The binder covered a patch on ribonuclease P protein subunit p29 from sand flies (Phlebotominae), made of one face of a helix rich in acidic residues, a few side chains from nearby strands, and an adjoining loop. The binder was a nanobody, which reached this surface with its three variable loops, CDR1, CDR2 and CDR3. Every structure and outcome described here was predicted by computation, and none was measured in an experiment.

Target sequence: MSSKHFICQRKGVSLDDAEMLHDLWSQYAEGFLKQHNINEDNVKSRSDLKDIVQKMELIGAKIEIKKAKCSSIVGTRGIIIMDSKNMLTLVNLAGRVIHLPKIDCVFEMSIGNLTLLVFGKFLTMRIADRCVKTYKNVLSHEL

Starting nanobody: QVQLVESGGGLVQPGRSLRLSCAASNYTISNYYTAWYRQAPGKQRELVASITFSGRIKYADSVKGRFTISRDNGKNTVYLQMNSLKPEDTAVYYCNVGRRRYWGQGTQVTVSS

Structure prediction before any mutation:
Amino acid sequence: MSSKHFICQRKGVSLDDAEMLHDLWSQYAEGFLKQHNINEDNVKSRSDLKDIVQKMELIGAKIEIKKAKCSSIVGTRGIIIMDSKNMLTLVNLAGRVIHLPKIDCVFEMSIGNLTLLVFGKFLTMRIADRCVKTYKNVLSHEL
Amino acid sequence: QVQLVESGGGLVQPGRSLRLSCAASNYTISNYYTAWYRQAPGKQRELVASITFSGRIKYADSVKGRFTISRDNGKNTVYLQMNSLKPEDTAVYYCNVGRRRYWGQGTQVTVSS
């Protein structure tokens, strides 16, 4: 599930390293959406979006935490550097590492000018589709 | 389709200033590396200034202290303030988003008496 090949280091990952991952991930993510013909005009009507996003590599994604058990990290923006079964690890804009349990979180993930609302609990197990909140400029569908 | 539109180039005398702008559409530039490059005739394109999505800035040695990169996220626009211009700054200046992904068409800057 997680890709350890990008960040298989026991040392900390610098913000510079994370930003390079994000540049690479962005190329991948935009190509991935094009391959599946997902754009801002049709993303709301895609019933297969959950299955497609579940297949996405998340290492390098820029996210903003919208809901978490620890309320002090809500609003944090960062780059995912590790994606394990139950946890996401990100580097925030101050260069600090944050560990985010998937079960308790909701985050926005940005690709180009598109933003997806992702429910972390659906990244750990195969669960039927649930409610997805729609944002103004952005269509969100859960996994 | 992503569009980057540069403006602000022109002919100026040495010692004067110019401000370049790069307005982006269909791409939220605050989430990405953005940079200004330049290319003089017969030379390779070179990095002038860059700013990451976290706000970390780098400058080429030849422009440090004279040029300032900045970003207005509300206007989805990146700027290059160029002070104390020299003839060797003469080039076509290009806006870049996403490291090697998206490029503007370029704007000419000419510094000459």
């Amino acid at each position: 599930m997680s890709s350890k090949h990008f960040i298989c280091q026991r040392k900390g990952v610098s913000l510079d390293d994370a930003e390079m991952l994000h540049d690479l991930w962005s190329q991948y993510a935009e190509g991935f959406l094009k391959q599946h013909n997902i754009n801002e005009d049709n993303v709301k009507s895609r019933s297969d979006l959950k299955d497609i996003v579940q297949k996405m590599e998340l290492i390098g994604a820029k996210i903003e935490i919208k809901k978490a058990k620890c309320s002090s990290i809500v609003g944090t923006r960062g780059i995912i550097i590790m994606d394990s079964k139950n946890m996401l690890t990100l580097v925030n804009l101050a260069g600090r590492v944050i560990h985010l349990p998937k079960i308790d979180c909701v985050f926005e993930m940005s690709i180009g000018n598109l933003t997806l609302l992702v429910f972390g609990k659906f990244l750990t197990m195969r669960i039927a589709d649930r409610c997805v909140k729609t944002y103004k400029n952005v269509l969100s569908h859960e996994l | 389709q992503v569009q980057l539109v540069e403006s602000g180039g022109g002919l100026v005398q040495p010692g004067r200033s110019l401000r370049l702008s790069c307005a982006a559409s269909n791409y939220t530039i605050s989430n990405y590396y953005t940079a200004w490059y330049r290319q003089a005739p017969g030379k390779q394109r070179e990095l002038v200034a860059s700013i990451t999505f976290s706000g970390r800035i780098k400058y080429a040695d030849s422009v440090k202290g004279r040029f300032t990169i900045s970003r207005d996220n509300g206007k989805n626009t990146v700027y290059l303030q160029m002070n104390s211009l020299k003839p060797e700054d003469t080039a076509v200046y290009y806006c870049n988003v996403g490291r090697r992904r998206y490029w503007g068409q370029g704007t000419q800057v000419t510094v000459s008496s």

Residues were numbered sequentially along each chain, with no antibody numbering scheme. At the start, CDR1 lay across the target's H22, S26, E30, K62 and G112. CDR2 met D16, E19, H22 and the strand side chains, while CDR3 faced D23, Q27 and E30 on the helix. Each new design was made from the best one so far, called the working design, and compared with it.

The first design made the change Y27H in CDR1, and predicted binding was weaker. The binder's tyrosine had hydrogen-bonded to the target's E30 and rested against E30 and G112. Histidine did the same, and the binder's Y32 even gained a hydrogen bond to E30. The contacts therefore did not explain the drop, although the smaller ring may have covered the surface less well. Tyrosine was kept.

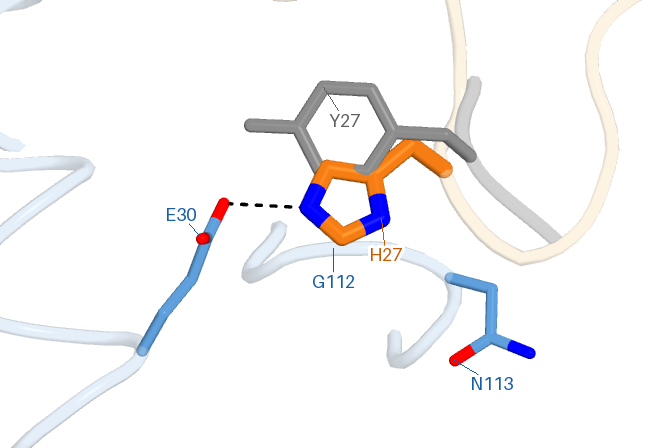
Y27H beside the target's E30, G112 and N113, with the old side chain in gray, the new one in orange and target residues in blue. Only one of the repeated predictions is pictured each time, with dashes for its possible hydrogen bonds; the discussion ignores those that don't recur across predictions.

With Y32S, also in CDR1, computed binding went down. The tyrosine had lain against the target's H22, S26 and G112 and hydrogen-bonded to the G112 backbone. Serine made no lasting contact, and the backbone hydrogen bond between the binder's T28 and G112 vanished too. Serine retains a hydroxyl, but it probably lacked the reach to span the gap between helix and loop.

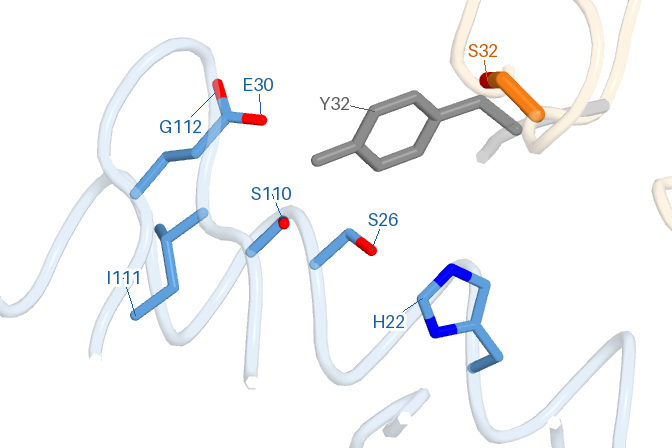
Y32S with the target's H22, S26, E30 and residues S110 to G112.

Combining N31Q in CDR1 with R101Y in CDR3 made predicted binding much weaker. The binder's N31 had hydrogen-bonded to the target's H22 and K62, while R101 had lain along Q27 and formed a salt bridge with E30. The new complex could not be modelled reliably. Lengthening the amide or removing the positive charge could each have done harm, and their effects could not be separated.

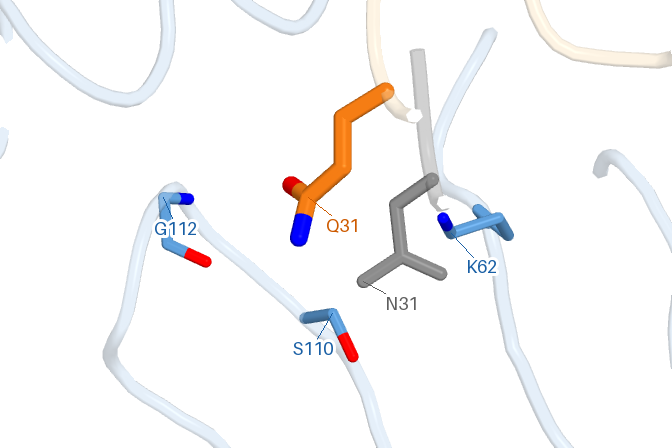
N31Q near the target's K62, S110 and G112.

The next design paired T28S in CDR1 with F53L in CDR2, and predicted binding was stronger. Serine preserved the threonine's backbone hydrogen bond to the target's G112. Leucine, like phenylalanine, nestled against the target's H22, K62, I79 and L93, where a nonpolar side chain could bury hydrophobic surface. It gave up the contacts with E19, but the binder's S54 took over the backbone hydrogen bond to that residue. The binder's N31 and T52 lost some packing. Leucine may have fitted the patch more comfortably, though neither change could be credited alone. Both were carried into the new working design.

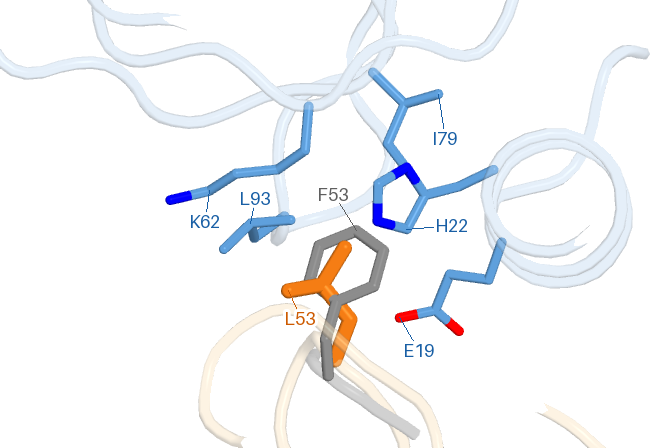
F53L among the target's E19, H22, K62, I79 and L93.

Computed binding fell steeply with N26G in CDR1. The asparagine had only grazed the target's E40 and N113, and glycine formed a backbone hydrogen bond to N113. The binder's Y32 also gained a bond to E30, but S28 lost its backbone bond to G112 and L53 left the target's L93. Glycine allows a backbone unusual freedom, so it may have let the loop settle in a poorer position.

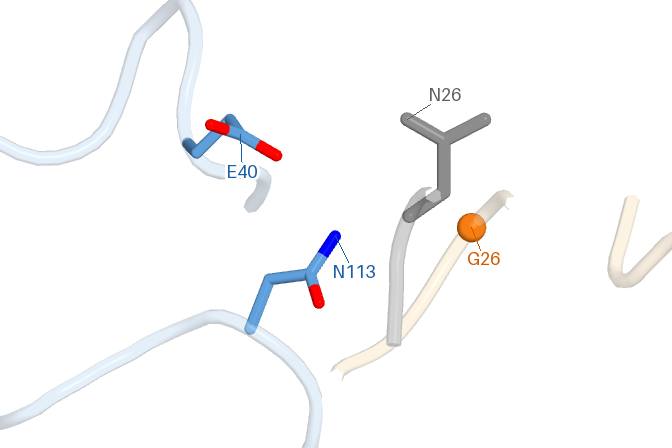
N26G next to the target's E40 and N113.

Two changes in CDR2, L53N and R56N, together gave far weaker predicted binding. In the working design, L53 occupied the patch around the target's I79 and L93, and R56 formed salt bridges with D16 and E19. No trustworthy arrangement emerged for the variant. A polar amide would be expected to suit that nonpolar patch poorly, and asparagine cannot form a salt bridge, but either loss could have been responsible.

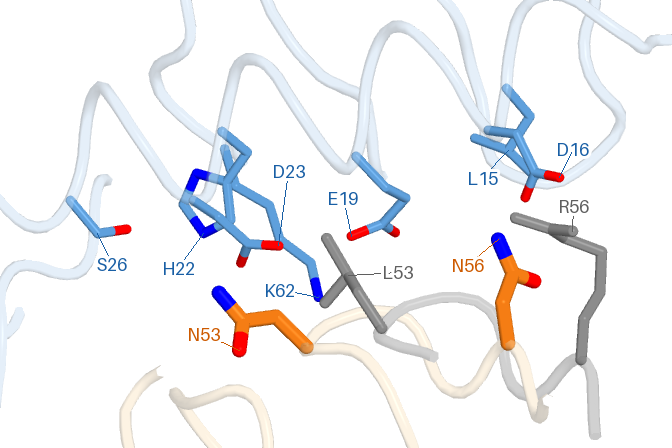
L53N and R56N with target residues including D16, E19, H22 and K62.

Y32S was then made in the working design that carried S28 and L53, and computed binding went down. In place of the tyrosine's contacts with the target's H22, S26 and G112, serine merely brushed D23. This time no other binder residue lost a contact, which pointed more directly to the value of the tyrosine side chain itself.

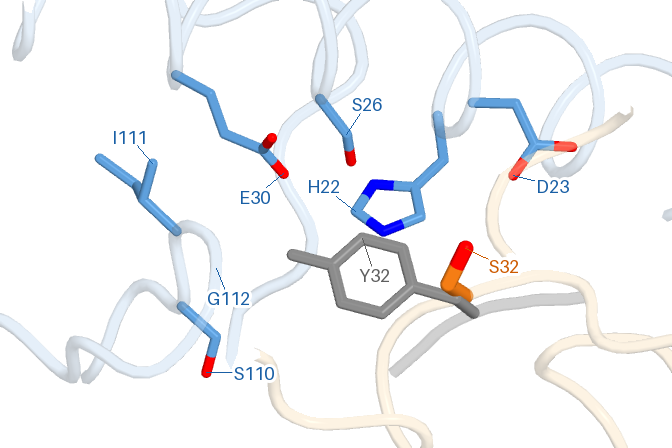
Y32S with the target's H22, D23, S26, E30 and G112.

For the CDR1 pair Y27F and Y32L, predicted binding was much weaker. The changes removed the hydroxyls available for hydrogen bonds to the target's E30 and G112, as well as the ring that lay against H22 and S26. The modelled placement was too uncertain to show new contacts, and this design alone could not say which tyrosine mattered more.

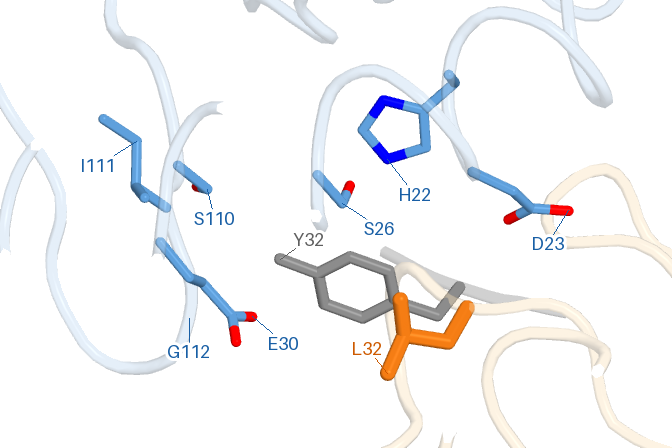
Y32L, from the paired design, near the target's H22, D23, S26, E30 and G112.

R101E reversed a charge in CDR3 and sent computed binding sharply down. The arginine had met the target's Q27 and E30, whereas glutamate held no stable contact, as expected for a carboxylate facing an acidic helix. The binder's neighbouring R100 took over both the packing against Q27 and the salt bridge to E30. The hydrogen bonds from the binder's Y102 to E30 and from S28 to G112 were lost, however, suggesting that the substitute arginine came at the price of a shifted interface.

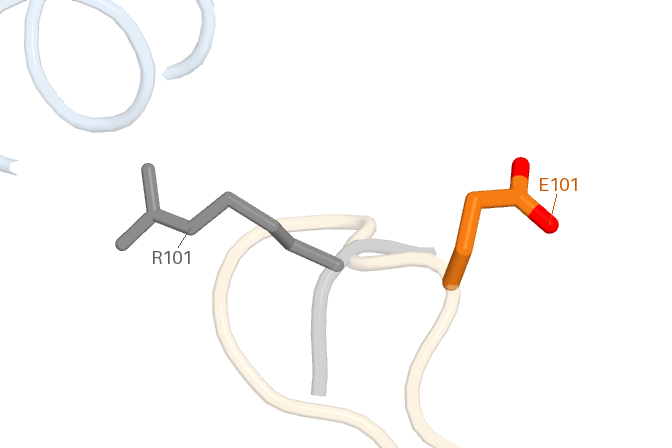
R101E with the old binder laid onto the new pose and no target residue close enough to be drawn.

When Y102R was made in the same loop, predicted binding became far weaker. The tyrosine had hydrogen-bonded to the target's E30, but arginine found no lasting partner despite its complementary charge. The binder's S28 and Y32 lost contacts with G112, and R101 ceded Q27 to R100. New contacts from the binder's N26 to N113 and from N31 to K62 did not compensate. Positive charge apparently helped only where the side chain was positioned to use it.

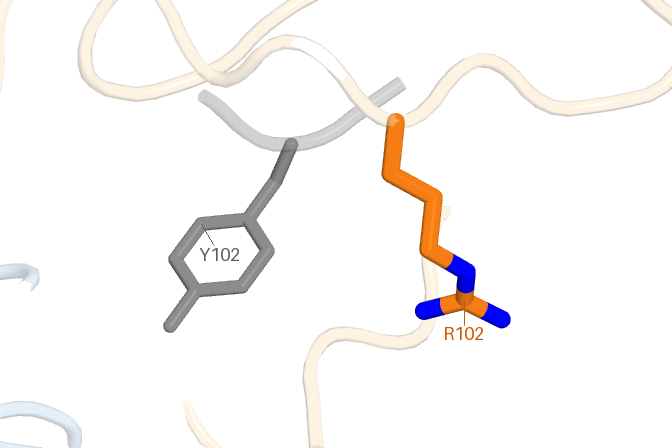
Y102R with the old binder laid onto the new pose, where no target residue lies near enough to be drawn.

Y32L on its own produced a large fall in computed binding. Leucine made only glancing contact with the target's D23 and S26, replacing neither the tyrosine's packing nor its hydrogen bond to G112. The backbone of the binder's S28 switched from G112 to N113. Since neither a small hydroxyl nor an aliphatic side chain had served here, the site seemed to need the tyrosine's ring, polar tip or both. This change was also enough to account for the earlier paired result, leaving the effect of Y27F unknown.

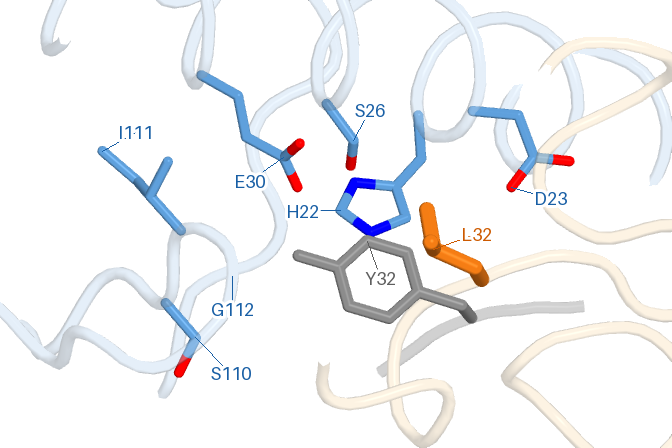
Y32L alone, with the target's H22, D23, S26, E30 and G112.

With N26H in CDR1, computed binding went up. Where asparagine had only skimmed the target's E40 and N113, histidine formed a hydrogen bond to E40, and the other contacts were preserved. The imidazole ring extends a little farther than the amide and can donate a hydrogen bond to a carboxylate, which probably explained the gain. H26 joined S28 and L53 in the working design.

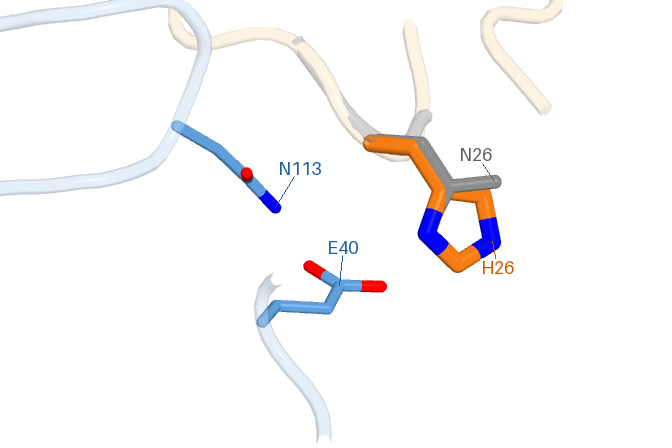
N26H next to the target's E40 and N113.

The following design combined L53F in CDR2 with R99K in CDR3, and predicted binding was much weaker. Phenylalanine touched the same target residues as leucine, plus E19, and lysine kept the arginine's salt bridge to D23. Elsewhere, the binder's N31 gained packing against K62, but Y32 lost H22 and S54 lost its backbone hydrogen bond to E19. The bulkier ring may have displaced its neighbours, though this pair alone could not establish the cause.

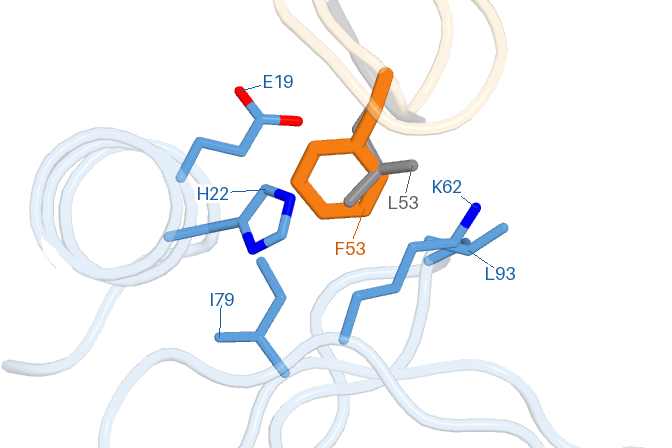
L53F among the target's E19, H22, K62, I79 and L93.

Y27H, now made alongside H26, lowered computed binding greatly. Histidine again reproduced the tyrosine's contacts with the target's E30 and G112. New hydrogen bonds ran from the binder's H26 to N113, S30 to K62 and Y32 to E30, while Y32 slipped off H22 and L53 off L93. The added polar contacts seemed a poor exchange for close packing.

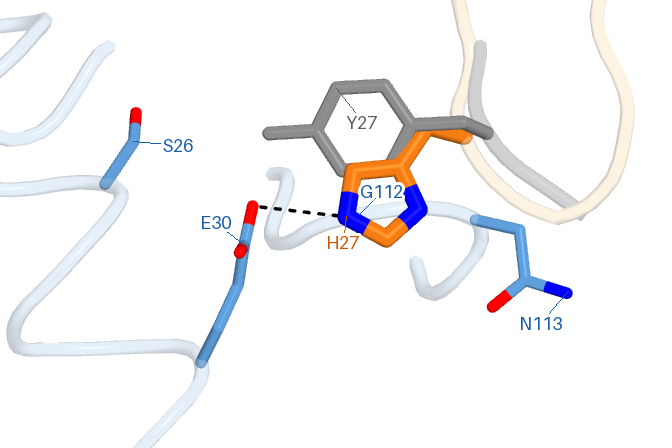
Y27H with the target's S26, E30, G112 and N113.

Predicted binding was far weaker with Y27R at the same position. Arginine formed a salt bridge with the target's E30 and a backbone hydrogen bond to N113, but abandoned the tyrosine's contact with G112. Although the binder's Y32 and L53 gained hydrogen bonds, H26 lost E40, S28 lost G112 and Y32 lost H22. The tyrosine ring probably helped seat CDR1 in a way that a flexible charged chain could not.

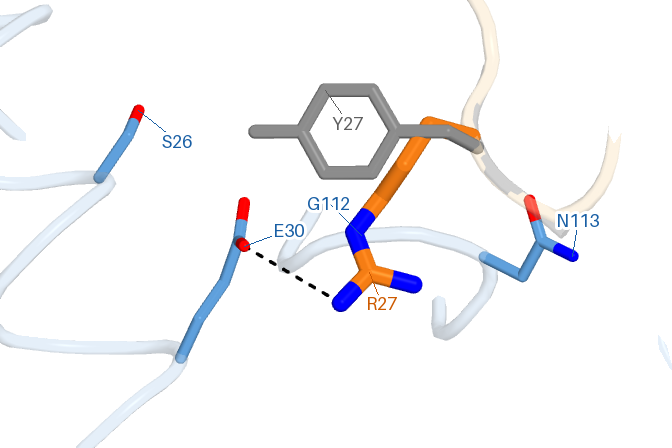
Y27R with the target's S26, E30, G112 and N113.

Making Y27N in CDR1 and L53A in CDR2 together brought computed binding down a long way. Both changes shortened side chains that had lain against the target, one at E30 and G112, the other at H22, K62, I79 and L93. No dependable model of the complex resulted. Lost packing was a plausible cause, but it could not be assigned to either site.

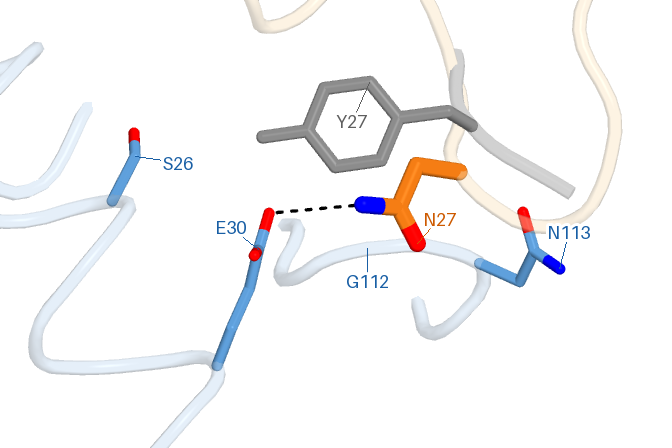
Y27N near the target's S26, E30, G112 and N113.

R99Y in CDR3 gave weaker predicted binding. The arginine had rested against the target's D23 and formed a salt bridge with it, while tyrosine hardly reached that residue. A rigid, neutral ring appeared less suited to this aspartate than a long, flexible, positive side chain.

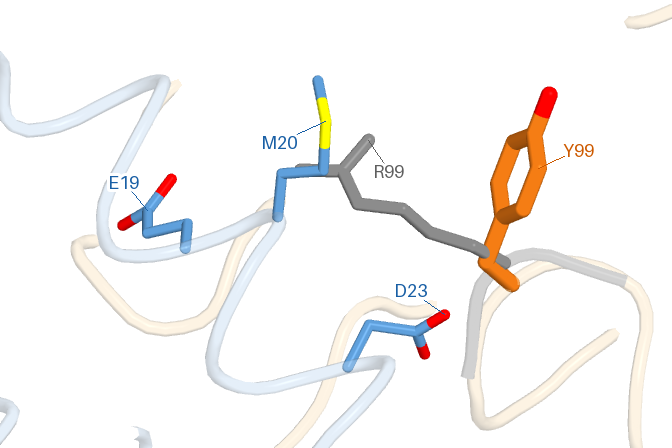
R99Y beside the target's E19, M20 and D23.

With R99K alone, computed binding stayed about the same, and arginine was retained. Lysine still lay against the target's D23, though without the salt bridge, so proximity and a positive charge may have been sufficient. This result also implicated L53F in the earlier large drop, since that change was all that distinguished the two lysine designs.

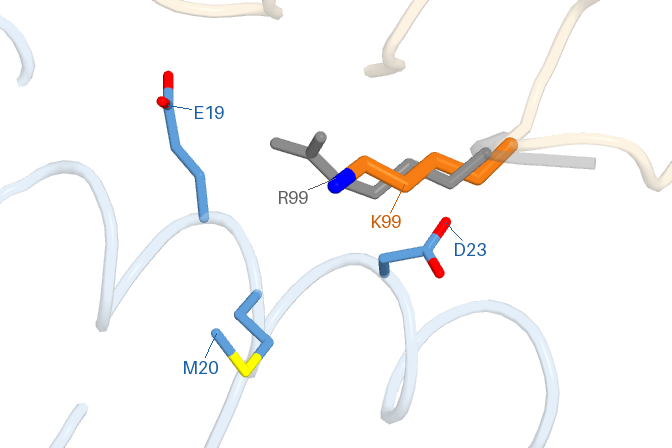
R99K beside the target's E19, M20 and D23.

The best design overall carried N26H, T28S and F53L. Its predicted binding was much stronger than that of the starting nanobody, and its interface was modelled with confidence.

Final nanobody: QVQLVESGGGLVQPGRSLRLSCAASHYSISNYYTAWYRQAPGKQRELVASITLSGRIKYADSVKGRFTISRDNGKNTVYLQMNSLKPEDTAVYYCNVGRRRYWGQGTQVTVSS

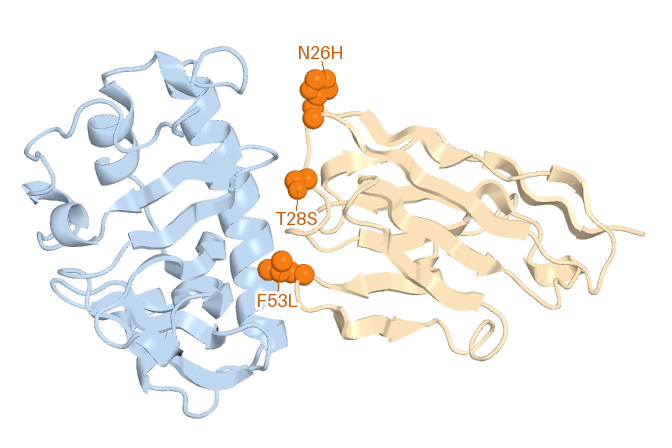
The whole final complex, with the target in pale blue, the binder in pale orange and the side chains that differ from the start as orange spheres.

Against this target, the predictions favored a CDR1 with tyrosines at 27 and 32, covering the target's H22, S26, E30 and G112, and a histidine at 26 reaching E40. The binder's S28 held the G112 backbone, a bond lost in several weaker designs, while N31 linked H22 and K62. In CDR2 they favored leucine over phenylalanine at 53, against the target's I79 and L93, flanked by T52 and S54 hydrogen-bonding to E19. In CDR3 they favored arginine or lysine at 99 beside the target's D23, with arginine at 101 and tyrosine at 102 both meeting E30.

The predictions argued against glycine at binder position 26, an acid at 101, a neutral ring at 99, and the tested replacements for the interface tyrosines, even arginine next to a target glutamate. Added hydrogen bonds or salt bridges tended to accompany weaker computed binding when they came at the expense of the existing fit.